The target is the ethyl tert-butyl ether degradation protein EthD.

Target sequence: MADKFIQIVFSNPLDGKDDEFNDWYDNVHIPDLLSIPGMLSAQRYNLKDAQIYHAEGSTAPAHRYAVIYEMEGDVNAILGKIQEGVAAGQITMADCLDMSSWQLSFWTARSSEVNA

Starting minibinder sequence: HQFEREMNSLLKQFPELKKEHEKKVREGMEPGKVAAVEKLIRQLKWLAFTMENSHAAGNSELINKAKSEFKRLLQEAQDIVAS

Co-folded model of the target and the binder:
């Protein structure tokens, strides 16, 4: 059985570039990444506003967008294929991504899903 | 030592390339060349991020390959700008 896990990516567009960023992400980036063996699915999220972010003493969230990828197999092999695709010009990167704030991490399930 | 010196040298050349490209664009660089170099700059930007950040630090093969690809693409871009 392949070793399943997720990648969580938090990102921002450069100031004023949300429309360009979302268009590239939805129509170019996710399709490019899902073509790579081991990339199973992707779902993008908008930051949902919540009163707790605005409470006294709180720190506002640093990112407006997130994506969760489901993945399987060797994470370093998958990253290597992504790198190869970028270097070959087959995975299109955009100027509208603020790479200084870009954060990604990989996670395995700690437990079975727990339902209410 | 030698890997890090070369990597730092390559990363230092990237801003210089971008500056020279901007100059050549202002001087009327052929539109096809402009597009080709801008695509390479986007690729180089991502590879530079990989080389500079810990995301690849735990896998020396990935970092070595990123440096090799960066060097190749940087040279390609420099050649177009100089042409």
């Amino acid at each position: 059985m392949a070793d399943k896990f997720i990648q969580i990516v938090f990102s921002n567009p450069l100031d004023g570039k949300d429309d360009e960023f979302n268009d590239w992400y939805d129509n170019v980036h996710i399709p490019d990444l899902l073509s790579i063996p081991g990339m199973l699915s992707a779902q993008r999220y908008n930051l949902k506003d919540a009163q707790i972010y605005h409470a006294e003493g709180s720190t506002a969230p640093a990112h407006r967008y997130a994506v969760i990828y489901e993945m399987e197999g060797d994470v370093n092999a998958i990253l290597g294929k992504i790198q190869e695709g970028v270097a070959a010009g087959q995975i299109t990167m955009a100027d509208c991504l603020d790479m200084s704030s870009w954060q990604l991490s990989f996670w395995t399930a700690r437990s079975s899903e727990v339902n209410a | 030592h030698q890997f890090e010196r070369e990597m730092n040298s390559l990363l230092k050349q990237f801003p210089e390339l971008k500056k020279e490209h901007e100059k050549k664009v202002r001087e009327g660089m052929e539109p096809g060349k402009v597009a080709a170099v801008e695509k390479l700059i986007r690729q180089l930007k991502w590879l530079a991020f990989t080389m500079e950040n810990s995301h690849a630090a735990g896998n020396s093969e990935l970092i070595n390959k990123a440096k090799s690809e960066f060097k190749r693409l940087l040279q390609e871009a420099q050649d177009i700008v100089a042409s």

All structures and binding outcomes here are computed predictions, not laboratory measurements.

Q: The binder mutant W46I+L62R and the starting design bind about equally. True or false?

A: False; predicted binding is far worse. In the starting binder, W46 on helix 2 lies against target I82, V86, M93 and W102, while L62 on helix 3 meets target L79 and Q83. The mutant has no reliable placement. Losing the aromatic ring or adding a charge could each spoil this largely nonpolar packing.

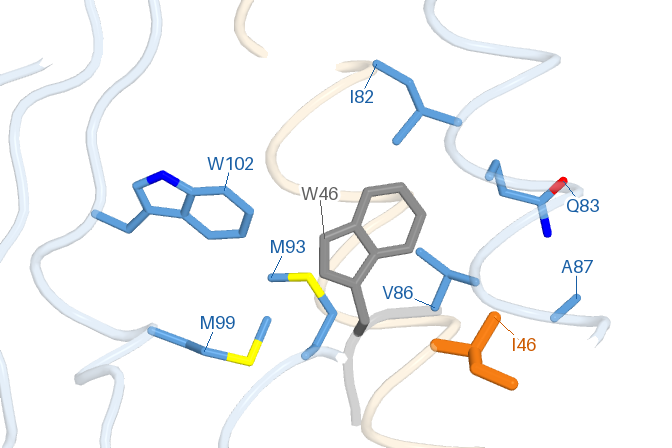
W46I, with the old side chain gray, the new one orange and target residues, including V86, M93 and W102, blue. Only one of the repeated predictions is pictured each time, with dashes for its possible hydrogen bonds; the text goes by what most predictions agree on, which may be fewer bonds.

Q: Is N59D+L62D bad news for binding?

A: Yes, modelled binding suffers badly. The binder's loop residue N59 originally touches target N76, near the contact made by binder L62. With two aspartates, no dependable complex emerges, perhaps because charged groups are costly to bury beside target L79.

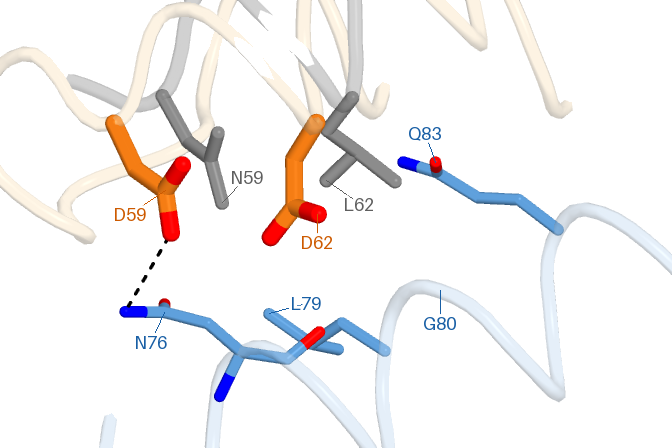
N59D+L62D with target N76, L79, G80 and Q83.

Q: After A66V+L73E, how well does this binder bind?

A: Much less well, the prediction says. On binder helix 3, A66 initially grazes target Q83 and L73 rests on target A87. The mutant's position is uncertain. Valine may crowd the interface, or glutamate may be a poor partner for the methyl group of target A87.

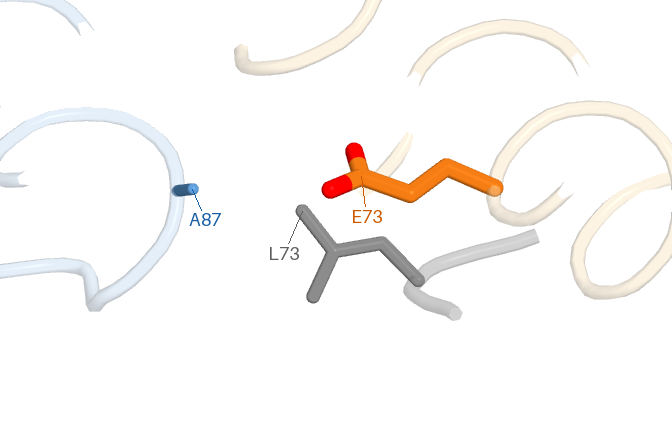
L73E with target A87.

Q: Does L62Y+L73V improve recognition of the target?

A: No, predicted recognition worsens. One binder leucine, beside target L79 and Q83, becomes bulkier, while the other, beside target A87, becomes shorter. Both keep a nonpolar surface, so shape may matter, but there is no trustworthy bound structure to check.

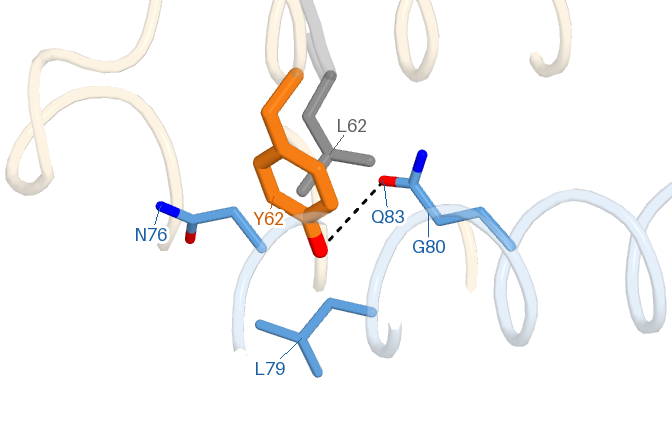
L62Y with target N76, L79, G80 and Q83.

Q: Q43N+L73F binds about as well as the running best. True or false?

A: False; it is predicted to bind far worse and finds no convincing placement. Binder Q43 normally hydrogen-bonds to the backbone of target V86 and A87. Asparagine, one carbon shorter, may not reach, and a phenylalanine ring may fit poorly against target A87.

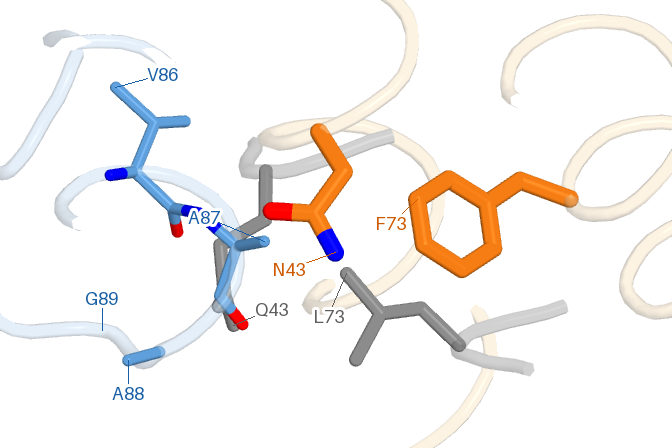
Q43N+L73F with target V86, A87, A88 and G89.

Q: Does L73M spell trouble for binding?

A: Yes, computed binding falls steeply, and the bound arrangement becomes uncertain. This lone change shows how sensitive binder position 73 is. Methionine is hydrophobic too, so the contact with target A87 seems to depend on leucine's particular shape. The starting design remains the running best.

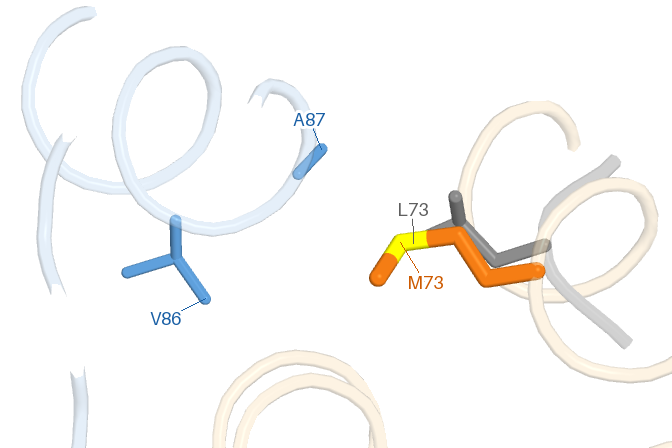
L73M with target V86 and A87.

Q: With W46F+S54H in place, how well does the binder bind?

A: Far better by prediction, and this mutant becomes the running best. Binder F46 keeps the contacts with target V86, M93 and W102 while trading I82 for Q83. Binder H54 brushes target L79 and Q83, where serine had no lasting partner, and binder L47 stops packing against target Q83. The smaller ring may settle in more comfortably, though neither change is tested alone.

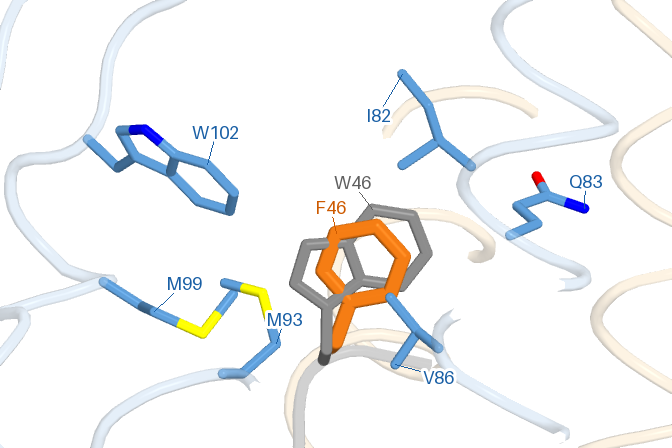
W46F with target I82, Q83, V86, M93 and W102.

Q: Does K65Q confer better recognition?

A: No; modelled recognition is essentially unaffected, and the change is not kept. Binder K65 only skims target Q83 and E84, whereas glutamine rests on target G80 and hydrogen-bonds to its backbone. Binder F46 also picks up target I82, yet these extra contacts bring no clear benefit.

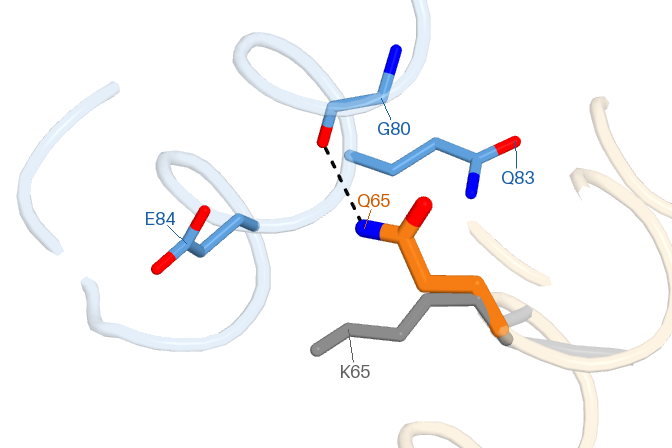
K65Q with target G80, Q83 and E84.

Q: R42W+H54V and the running best bind about equally. True or false?

A: False; the mutant is expected to bind worse. Binder R42 lies along target A94 and D95, forming a salt bridge with the latter. Tryptophan adds contact with target M93 but cannot pair with the negative charge. Binder V54 loses histidine's light contacts, while binder L47 regains target Q83. The lost salt bridge is a plausible cause, though not an isolated one.

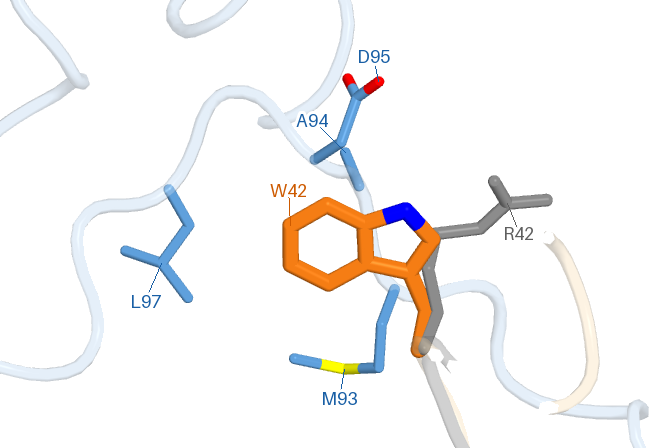
R42W with target M93, A94, D95 and L97.

Q: Frankly, is F46L+N59L bad news?

A: Yes, predicted binding drops sharply, leaving no credible complex. The binder gives up both its ring against target Q83, V86, M93 and W102 and the hydrogen bond that its N59 now makes to target N76. Leucine supplies neither feature, and either loss could matter.

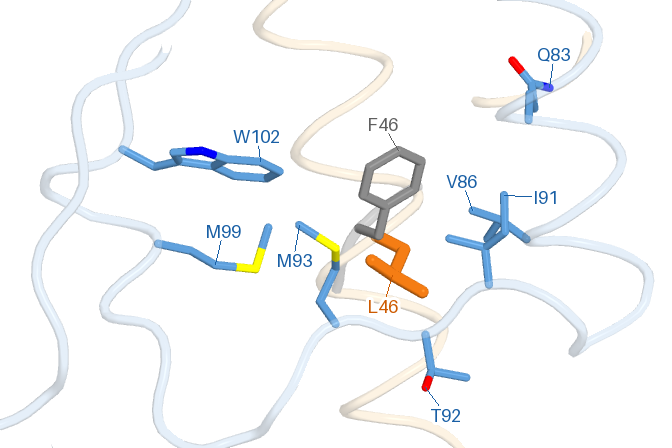
F46L with target Q83, V86, M93 and W102.

Q: After K65Q+E69L, how does binding fare?

A: Better in the prediction, so both changes join the running best. Binder Q65 replaces lysine's glancing contacts with hydrogen bonds to target Q83, E84 and the backbone of G80. Binder L69 keeps glutamate's contact with target A87 and adds Q83. Since K65Q alone is neutral, the gain probably needs leucine, which suits a methyl group and removes a negative charge near target E84.

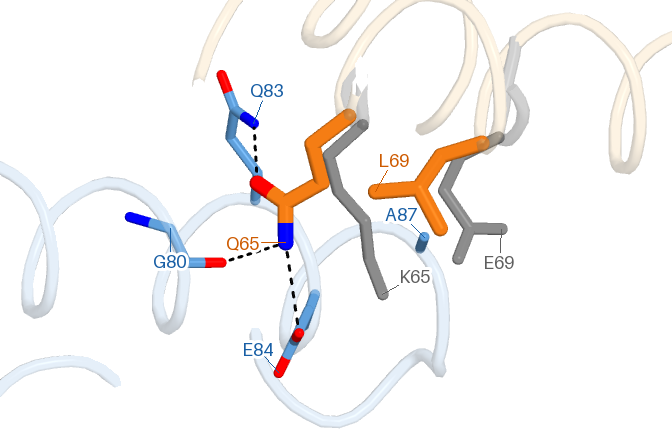
K65Q+E69L with target G80, Q83, E84 and A87.

Q: Is the target recognized better with F46Y+L62G?

A: No, computed recognition declines. Binder Y46 touches the same four target residues as phenylalanine. Binder G62, however, loses leucine's packing against target N76 and L79 and its backbone hydrogen bond to target Q83. Glycine also tends to loosen helices, making it the likelier culprit, although tyrosine's hydroxyl may contribute.

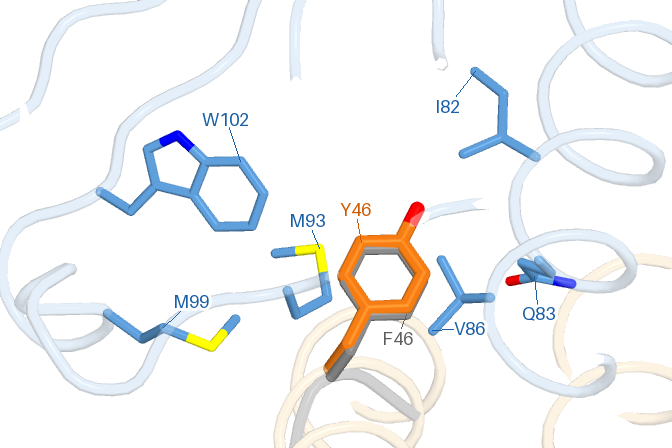
F46Y with target Q83, V86, M93 and W102.

Q: I63A leaves binding about where it is. True or false?

A: False; predicted binding improves, and I63A is carried forward. Neither isoleucine nor alanine at this position on binder helix 3 keeps contact with the target, so contacts do not explain the gain. Alanine's preference for helices might steady the neighboring interface residues.

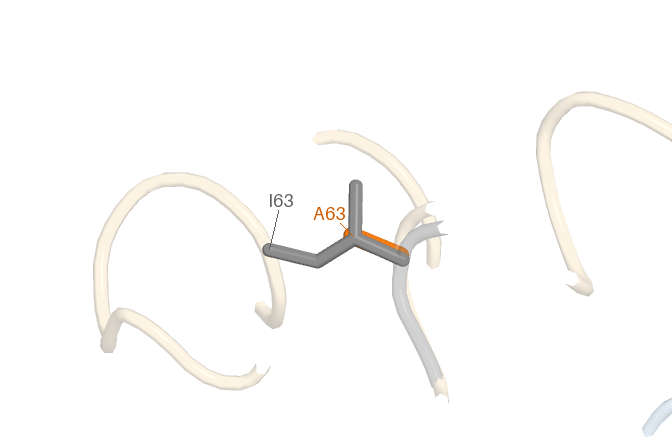
I63A, with no target residue close enough to be drawn.

Q: Does K45Q+T50H hurt binding?

A: No, the prediction is neutral, and the running best stands. Binder position 45 touches target M99 either way, while binder H50 trades threonine's hydrogen bond to target Q83 for packing against target W102. Other contacts shuffle: binder R42 gains target M93 but loses its salt bridge, binder F49 leaves target M99, and binder H54 replaces L62 in hydrogen-bonding to target Q83. Gains and losses may cancel.

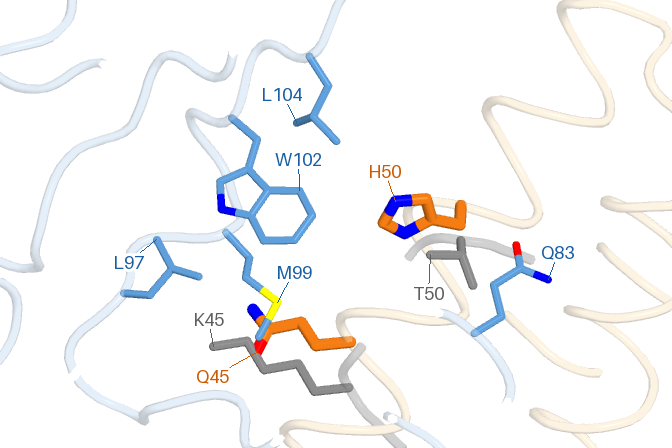
K45Q+T50H with target Q83, M99 and W102.

Q: How well does the binder bind after L47K+Q65T?

A: Far less well, by prediction, with no reliable docking. Binder L47 lightly touches target Q83 and A87, so lysine may bring a charge into a sheltered spot. Threonine is less suited to helices than glutamine and may fall short of the hydrogen bonds to target G80, Q83 and E84.

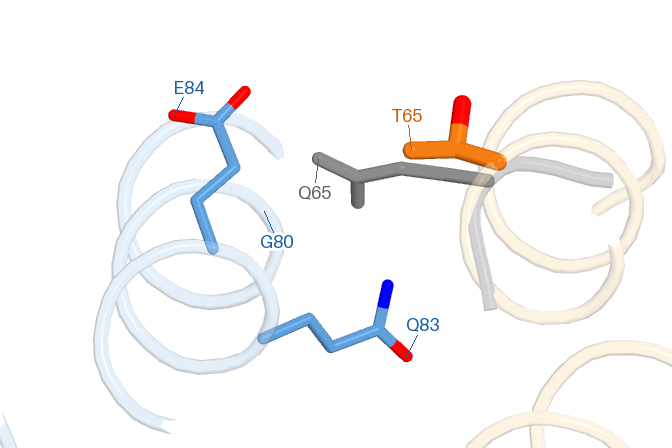
Q65T laid onto the earlier design's pose, with target G80, Q83 and E84.

Q: Does M29H+Q65K improve recognition?

A: No; predicted recognition hardly moves, and neither change is kept. Binder position 29, in a loop, has no lasting target contact with either side chain. Binder K65 stays against target G80 and forms a salt bridge with target E84, which may offset the loss of glutamine's hydrogen bonds.

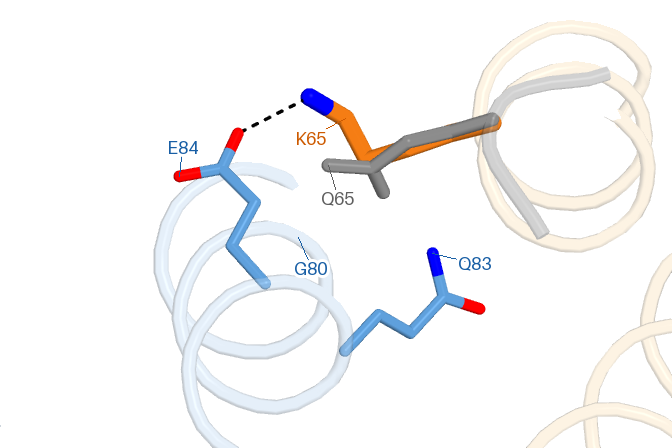
Q65K with target G80, Q83 and E84.

Q: E52K+E76K and the running best bind about equally. True or false?

A: True, as modelled, so the running best is unchanged. Neither binder position engages the target steadily before or after, which probably explains why two charge reversals matter so little.

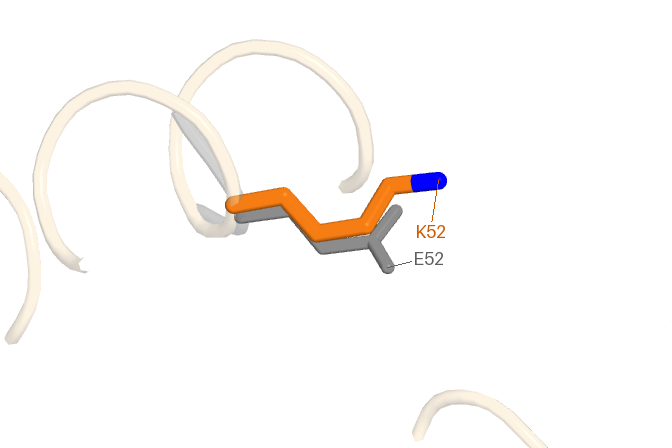
E52K, with no target residue near enough to show.

Q: Is Q43F+F49L bad for binding?

A: Yes, predicted binding suffers heavily, and the binder cannot be placed with confidence. Phenylalanine cannot reproduce the hydrogen bonds from binder Q43 to the backbone of target V86 and A87. Leucine removes the ring that binder F49 lays against target M99 and W102. Either loss could be responsible.

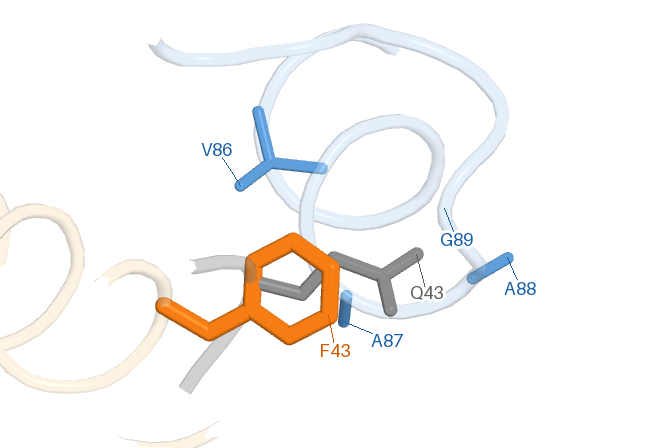
Q43F with target V86, A87, A88 and G89.

Q: After F46H+Q65S, how well does this binder bind?

A: Less well, according to the prediction. Binder H46 retains target V86, M93 and W102 but loses Q83. Binder S65 bonds only to target Q83, and binder T50 loses its bond to that residue, although binder L69 gains target E84. A more polar ring and a thinner hydrogen-bond network may both be costly.

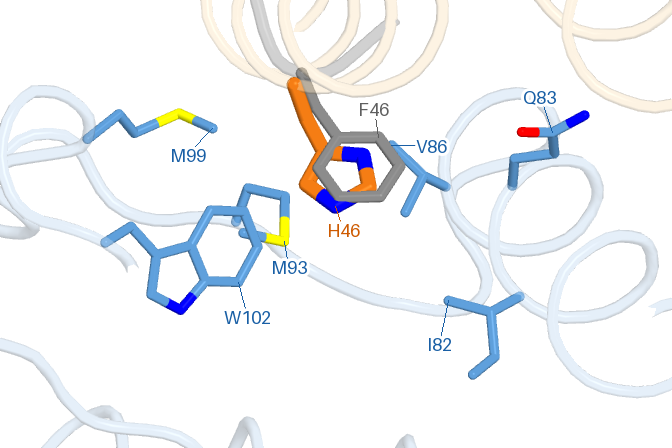
F46H with target Q83, V86, M93 and W102.

The best design overall carries W46F+S54H+I63A+K65Q+E69L. It has a confidently modelled interface and is predicted to bind far better than the starting design.

Final sequence: HQFEREMNSLLKQFPELKKEHEKKVREGMEPGKVAAVEKLIRQLKFLAFTMENHHAAGNSELANQAKSLFKRLLQEAQDIVAS

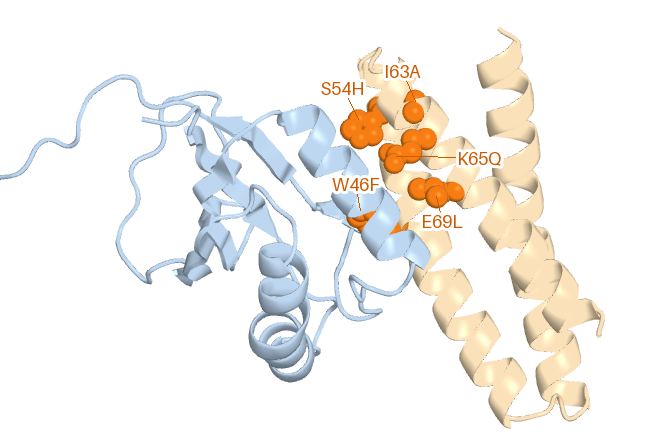
The final complex, with the target pale blue, the binder pale orange and side chains that differ from the start as orange spheres.

The predictions favor a nonpolar center edged with polar contacts. On binder helix 2, that means phenylalanine at 46 against target Q83, V86, M93 and W102, with binder F49 covering target M99 and W102. Around them, binder Q43 bonds to the target backbone at V86 and A87, binder R42 pairs with target D95, and binder T50 and the loop residue N59 bond to target Q83 and N76, respectively.

On binder helix 3, they favor leucines at 62, 69 and 73, lining the target helix from N76 to A87, along with alanine at binder position 63 and either glutamine or lysine at 65. They disfavor mutants that put a charge or glycine at binder position 62, remove the ring at 46, or replace Q43 or L73. Most of these warnings come from paired changes; only the sensitivity of L73 is shown by a change made alone.